The starting design was a helical minibinder of 88 residues, set against a CHAP domain-containing protein from the pseudomallei group. All structures and outcomes described here were computed, and none was measured in an experiment.

Target sequence: MPYVSTHYSNNASAPVGRWTCAPTSKLAPFDKAPTGSVTSGVDLCGQCVSYVKRVCPTLPLTGQWRKGAPVKGNATIVAGTVIATFNAAGKYDGHAAIYVSQTKDGGILVYDQFVTPPTPQPVRQRRLRWGAHGRSNNGDNFYVVE

Starting design: QSKKEELFDLLMKQVRKVDGVTDFDLTAFLYLQFEKIVKNEALARFALKNREGYVKYMEKKYGVSKKTSEKFLDFLEKNYEKFKKLFQ

Residues below are the binder's unless marked as the target's. Helix 2 made most of the interface. F24 lay against target L44, A28 and Y31 against target V42, L32 against target T24 and V42, and F29 against target L61. Amid this packing, D25 formed a salt bridge with target K53 and a hydrogen bond to the backbone of target T62. From the preceding loop, D23 also hydrogen-bonded to target T62. On helix 1, F8 rested on target G41 and D19 on target K91.

The first step combined D19M, F24L and A28Q, which lowered predicted affinity relative to the starting design. The variant could not be placed reliably, so its contacts were unknown. Losing an acid near target K91 may have hurt, as may putting a polar glutamine beside the hydrophobic target V42, but the effects could not be separated.

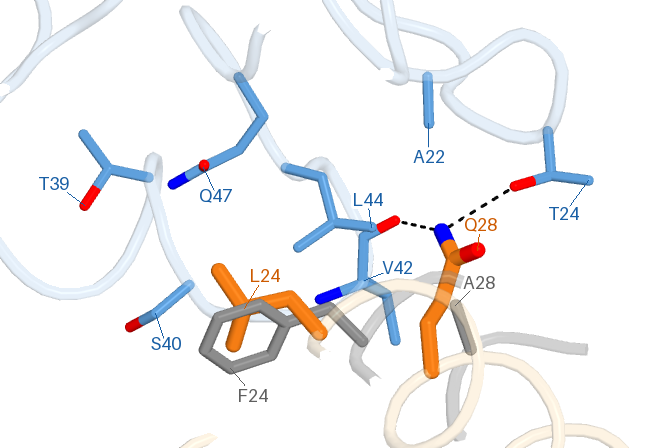
A28Q and F24L near target T24, V42, L44 and Q47, with old side chains in gray, new ones in orange and target residues in blue. In every panel, a dashed line is a polar contact in that particular model; some don't hold up in repeat predictions, and the text doesn't count them.

Step 2, with L26M, F29I and L32F, was predicted to make the design bind far worse. L26 had only grazed target L61, whereas F29 and L32 had been firm packing residues. No dependable pose emerged, suggesting that this face of helix 2 needed the right shapes as well as hydrophobicity.

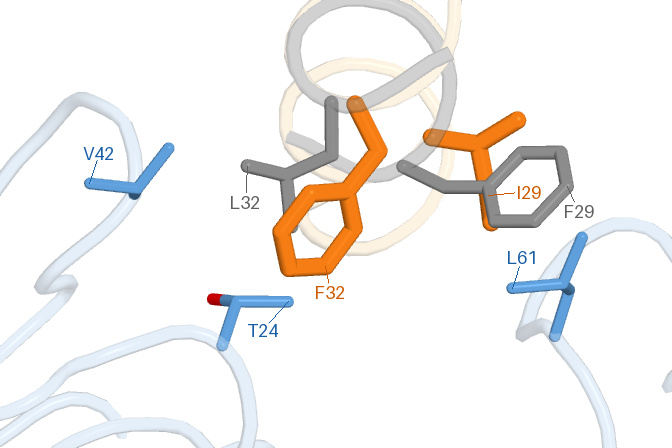
L32F and F29I beside target T24, V42 and L61.

After V38A in step 3, predicted affinity stood above that of the starting design, and the variant became the running best. Neither valine nor alanine at this helix 2 position kept in contact with the target. Elsewhere, D23 gained a hydrogen bond to the backbone of target G63, and the backbone of Y62 gained one to target Q64. The smaller side chain may have let the helices settle differently.

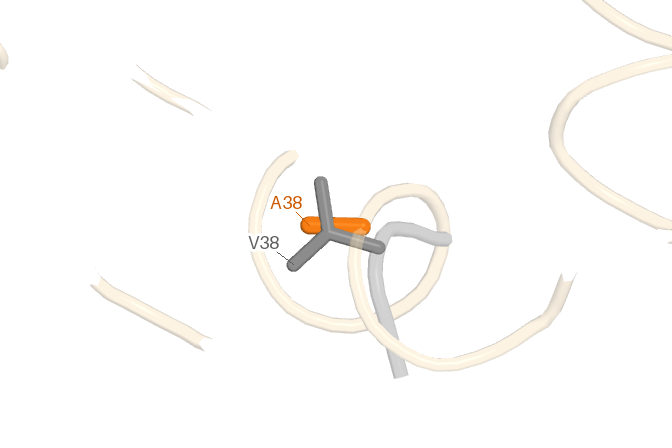
V38A, with no target residue near enough to draw.

With M12R, T27I, M58I and T68I applied in step 4, predicted binding was greatly reduced. These positions, in helices 1, 2, 4 and 5, had made no lasting target contacts, and the variant had no trustworthy pose. The contacts offered no explanation, though a new charge or bulkier branched side chains could have disturbed the binder's own packing.

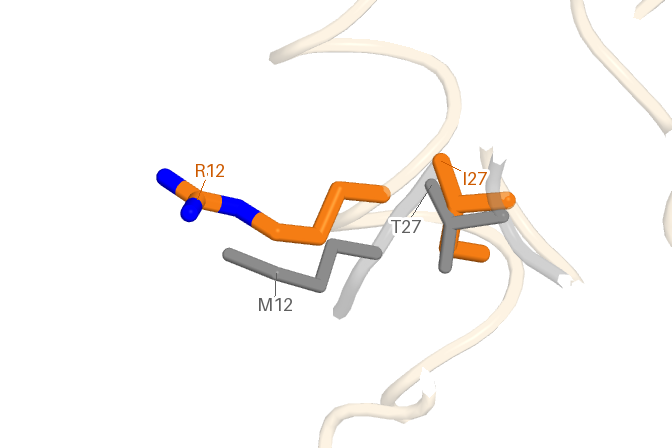
M12R and T27I, with no target residue within drawing range.

With the running best as the baseline, F24N, D25N, F29G and V64I in step 5 sharply lowered predicted affinity. The mutations removed the rings that had covered target L44 and L61, along with the charge paired with target K53. V64, in a loop, had merely brushed target L61 and Q64. The pose was unresolved, plausibly because several anchors went at once.

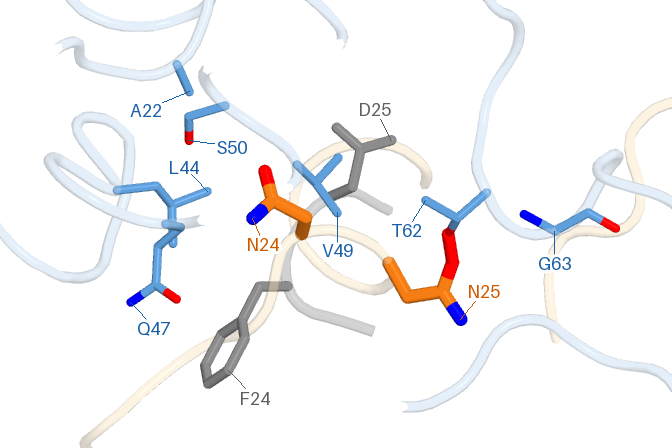
D25N and F24N near target L44, Q47, V49 and T62.

In step 6, L26I was predicted to make the design bind about the same. Leucine had skimmed target L61 and T62, while isoleucine packed against target L61 and G63. However, D19 lost a salt bridge it had been making with target K91, and D23 lost its bond to target G63. Gains and losses may have cancelled, and the mutation was not kept.

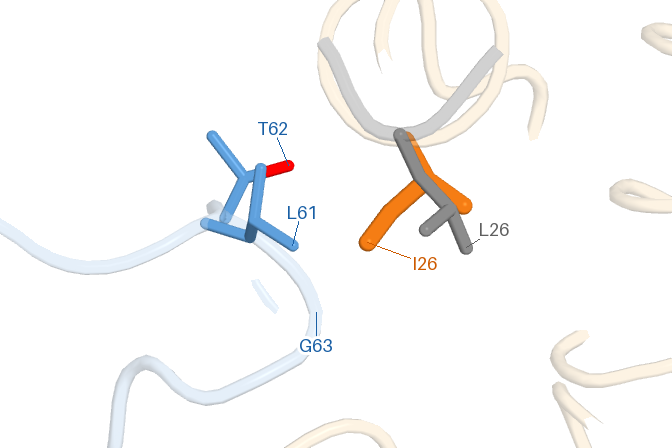
L26I beside target L61, T62 and G63.

Predicted affinity after A28L in step 7 fell below that of the running best. Alanine had met only target V42, and leucine reached target L44 too. Yet L32 came off target V42, and D23 lost its bond to target G63. In this background, the extra bulk apparently displaced useful contacts.

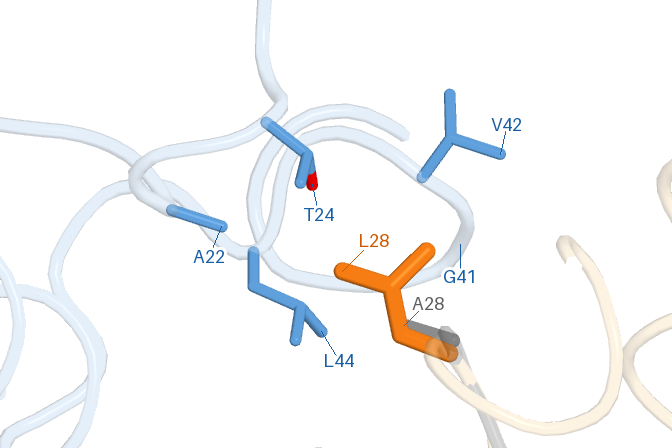
A28L near target T24, G41, V42 and L44.

With D19E, T22N and F24L applied in step 8, predicted binding was enhanced, and all three were carried forward. E19 kept the salt bridge to target K91, though not the packing that aspartate had made. L24 took over the contact with target L44, and loop position 22 stayed clear of the target. The backbones of Y62 and G63 lost hydrogen bonds to target Q64. The contacts did not account for the gain, but they showed that position 24 did not need a ring.

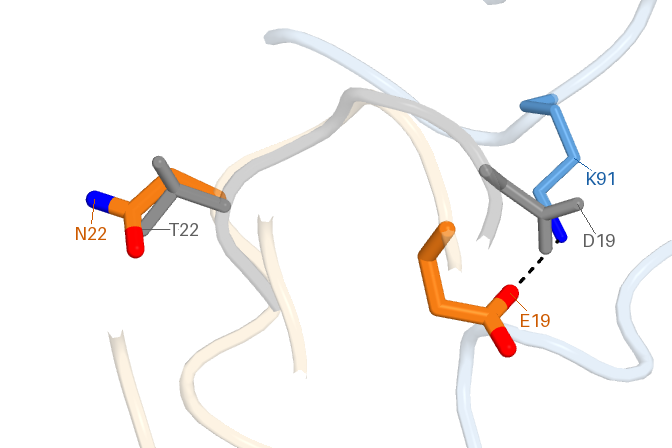
D19E and T22N, shown with target K91.

Against the new running best, Y80F in step 9 greatly lowered predicted affinity. Neither residue at this helix 5 position held a target contact, yet F8 left target G41, E19 lost its salt bridge to target K91, and V21 left target D93. Since only a hydroxyl was removed, that group may have helped hold helix 1 and the following loop in position.

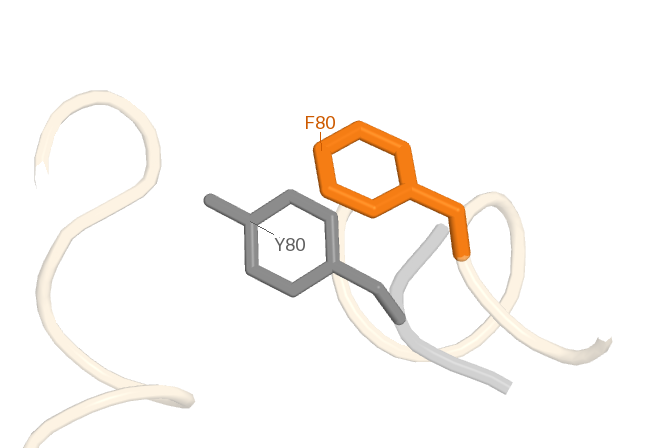
Y80F, with the old binder laid onto the new pose and no target residue close enough to draw.

Step 10, with L24P, L26P, L32N and Y62R, was predicted to make the design bind far worse, and its placement was uncertain. L24 had covered target L44, and L32 target T24 and V42, while L26 and Y62 had made only glancing contacts. The prolines may have distorted the start of helix 2, and asparagine was probably a poor substitute for leucine against a valine.

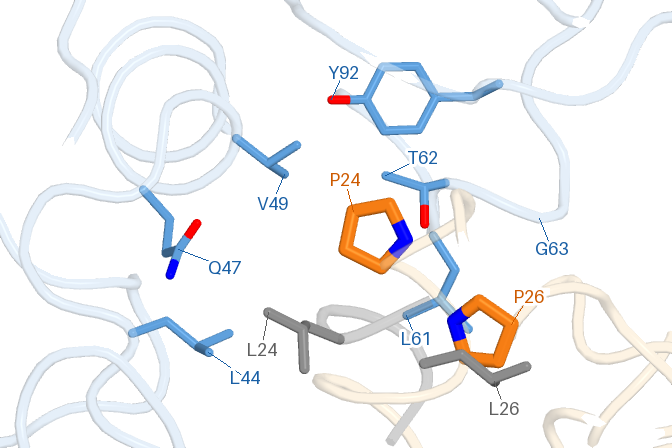
L24P and L26P laid onto the earlier design's pose, near target L44, Q47, L61 and T62.

Predicted affinity after L26I, tried again in step 11, stood roughly level with that of the running best. Isoleucine packed against target G63, replacing leucine's faint contacts with target L61 and T62. Either side chain seemed acceptable at this edge of the interface, and the mutation was not kept.

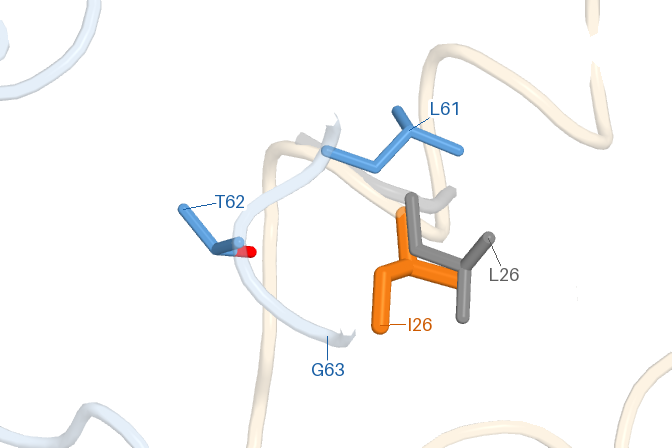
L26I next to target L61, T62 and G63.

With K17E, L26I, A28L and K71S applied in step 12, predicted binding was enhanced, giving a new running best. Positions 17 and 71, in helices 1 and 5, stayed off the target, and I26 only grazed target T62 and G63. L28 packed against target V42 and L44, which alanine by then had scarcely reached. L32 again lost target V42, but F8 spread onto target S40 and V42, and E5 gained a hydrogen bond to target S37. The smaller residue now at position 24 might have left room for L28, unlike in step 7, although no mutation could be credited alone.

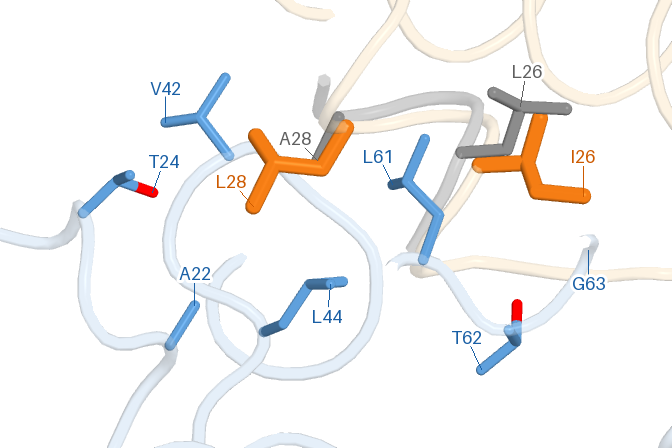
A28L and L26I near target V42, L44, T62 and G63.

Relative to that design, D23S, D25P and Y62R in step 13 steeply lowered predicted affinity. D23 had hydrogen-bonded to target T62, and D25 had engaged target V49, K53 and T62, while Y62 had hardly met target Q64. No reliable pose was found. Removing both acids probably dismantled the polar center of the interface.

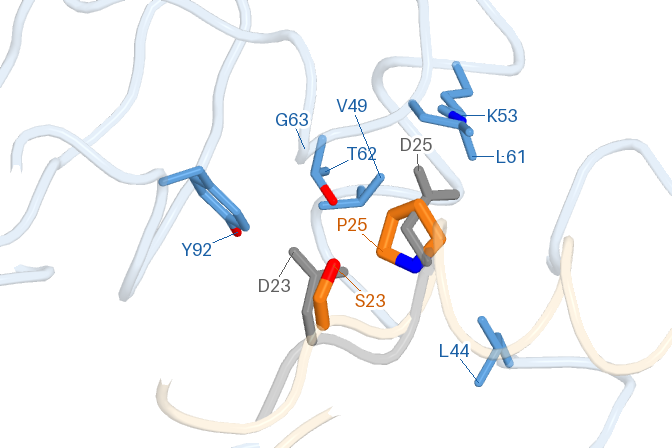
D25P and D23S laid onto the earlier design's pose, near target V49, K53 and T62.

In step 14, F8H, V21L and F29L were predicted to make the design bind far worse, with no clear placement. F8 had covered target S40, G41 and V42, V21 had met target D93, and F29 had lain on target L61. A more polar ring at position 8 and a smaller side chain at 29 may both have packed less well.

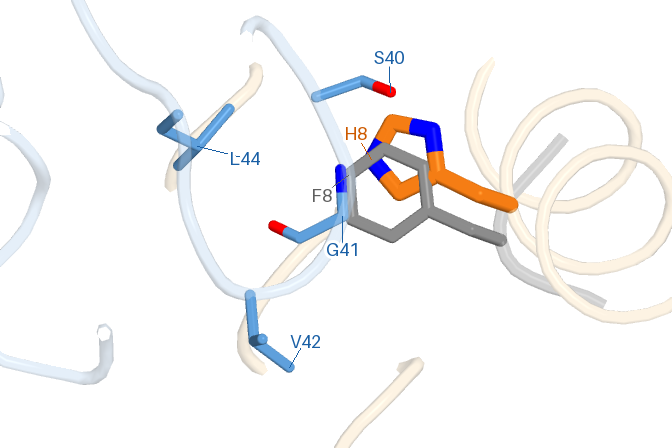
F8H beside target S40, G41, V42 and L44.

Predicted affinity after F8Q, D25N, I26T and F29I in step 15 stood far below that of the running best. The rings against target G41 and L61 were gone, and marginal position 26 had become polar. Asparagine at 25 could still accept a hydrogen bond but could not form a salt bridge with target K53. With the pose in doubt, these remained only possible causes.

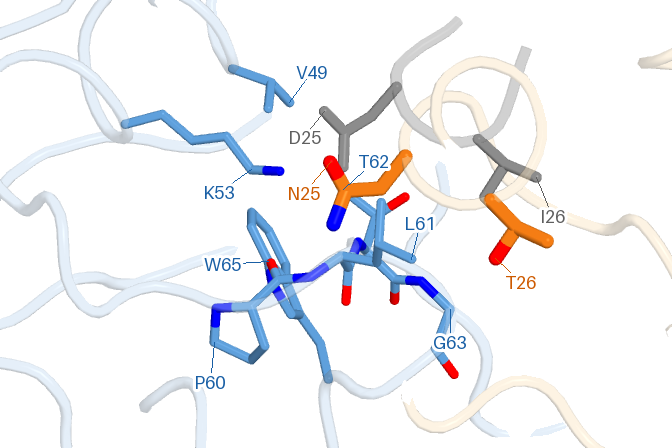
D25N and I26T laid onto the earlier design's pose, near target K53, L61, T62 and G63.

With F8Q, D25L, Y62L and V64A applied in step 16, predicted binding was much reduced, and the pose was undetermined. Y62 and V64 had only brushed the target, so the changes to F8 and D25 were likelier causes. Leucine offered neither a charge for target K53 nor a side-chain acceptor for the backbone of target T62.

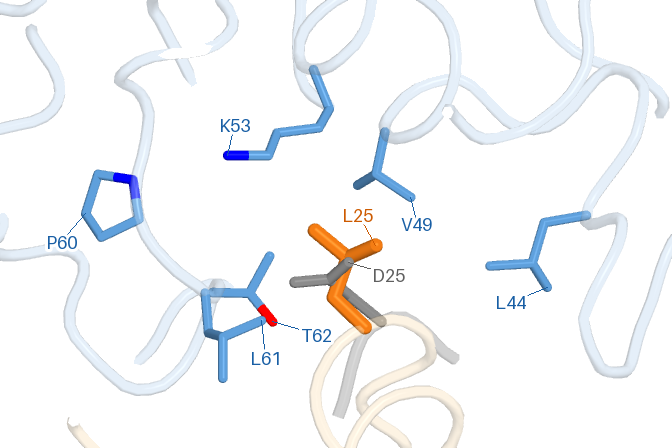
D25L near target V49, K53, L61 and T62.

With the running best as the baseline, F8W, E19Q, L32H and G63Y in step 17 greatly lowered predicted affinity. W8 kept phenylalanine's contacts, reached target L44 and hydrogen-bonded to the backbone of target S40. H32 stayed on target T24, Y63 turned a slight touch on target Q64 into packing, and D25 gained target L61. Q19, however, lost both the salt bridge and the backbone hydrogen bond to target K91. That loss may have outweighed the added contacts, though it was not tested alone.

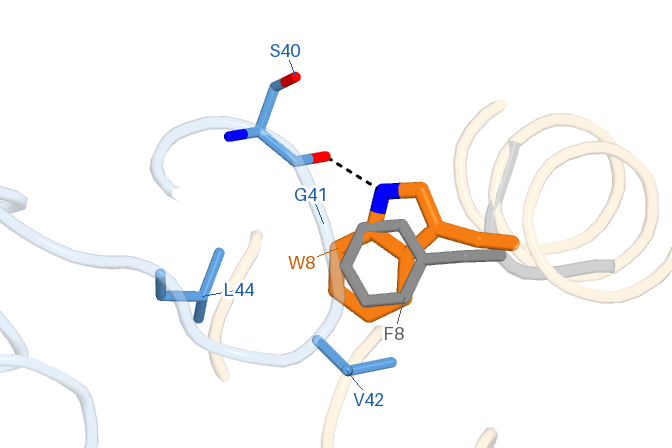
F8W beside target S40, G41, V42 and L44.

The best design overall came from step 12 and carried K17E, D19E, T22N, F24L, L26I, A28L, V38A and K71S. It was predicted to bind far better than the start, with a confidently modelled interface.

Final design: QSKKEELFDLLMKQVREVEGVNDLDITLFLYLQFEKIAKNEALARFALKNREGYVKYMEKKYGVSKKTSESFLDFLEKNYEKFKKLFQ

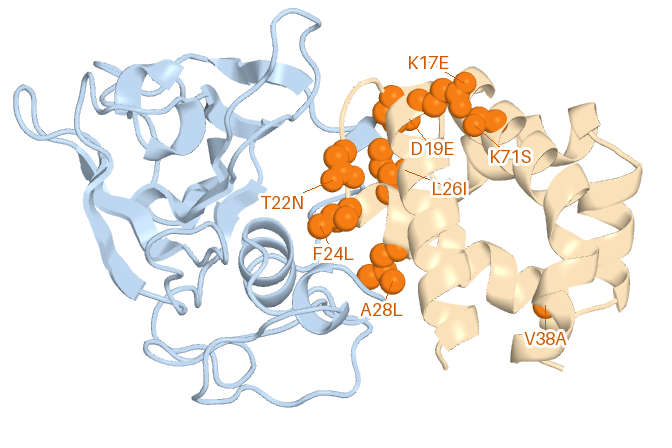
The final complex, with the target in pale blue, the binder in pale orange and side chains that differ from the start as orange spheres.

For this target, the predictions favored a hydrophobic helix 2 face anchored by acids. Leucines at 24, 28 and 32, together with Y31, covered target T24, V42, L44 and Q47, although L28 was unfavorable when added alone with F24 still present. F29 suited target L61, F8 suited target S40 to V42, and V21 rested on target D93. The favored polar pairings were D25 with target K53 and T62, D23 with target T62, an acid at 19 with target K91, and E5 with target S37. Position 26 accepted leucine or isoleucine.

The predictions disfavored neutralizing the acids at 19, 23 and 25, replacing F8 or F29, and putting prolines or polar residues on the helix 2 face, though that evidence came from combined mutations. Away from the interface, single mutations favored alanine over valine at 38 and strongly favored keeping tyrosine at 80.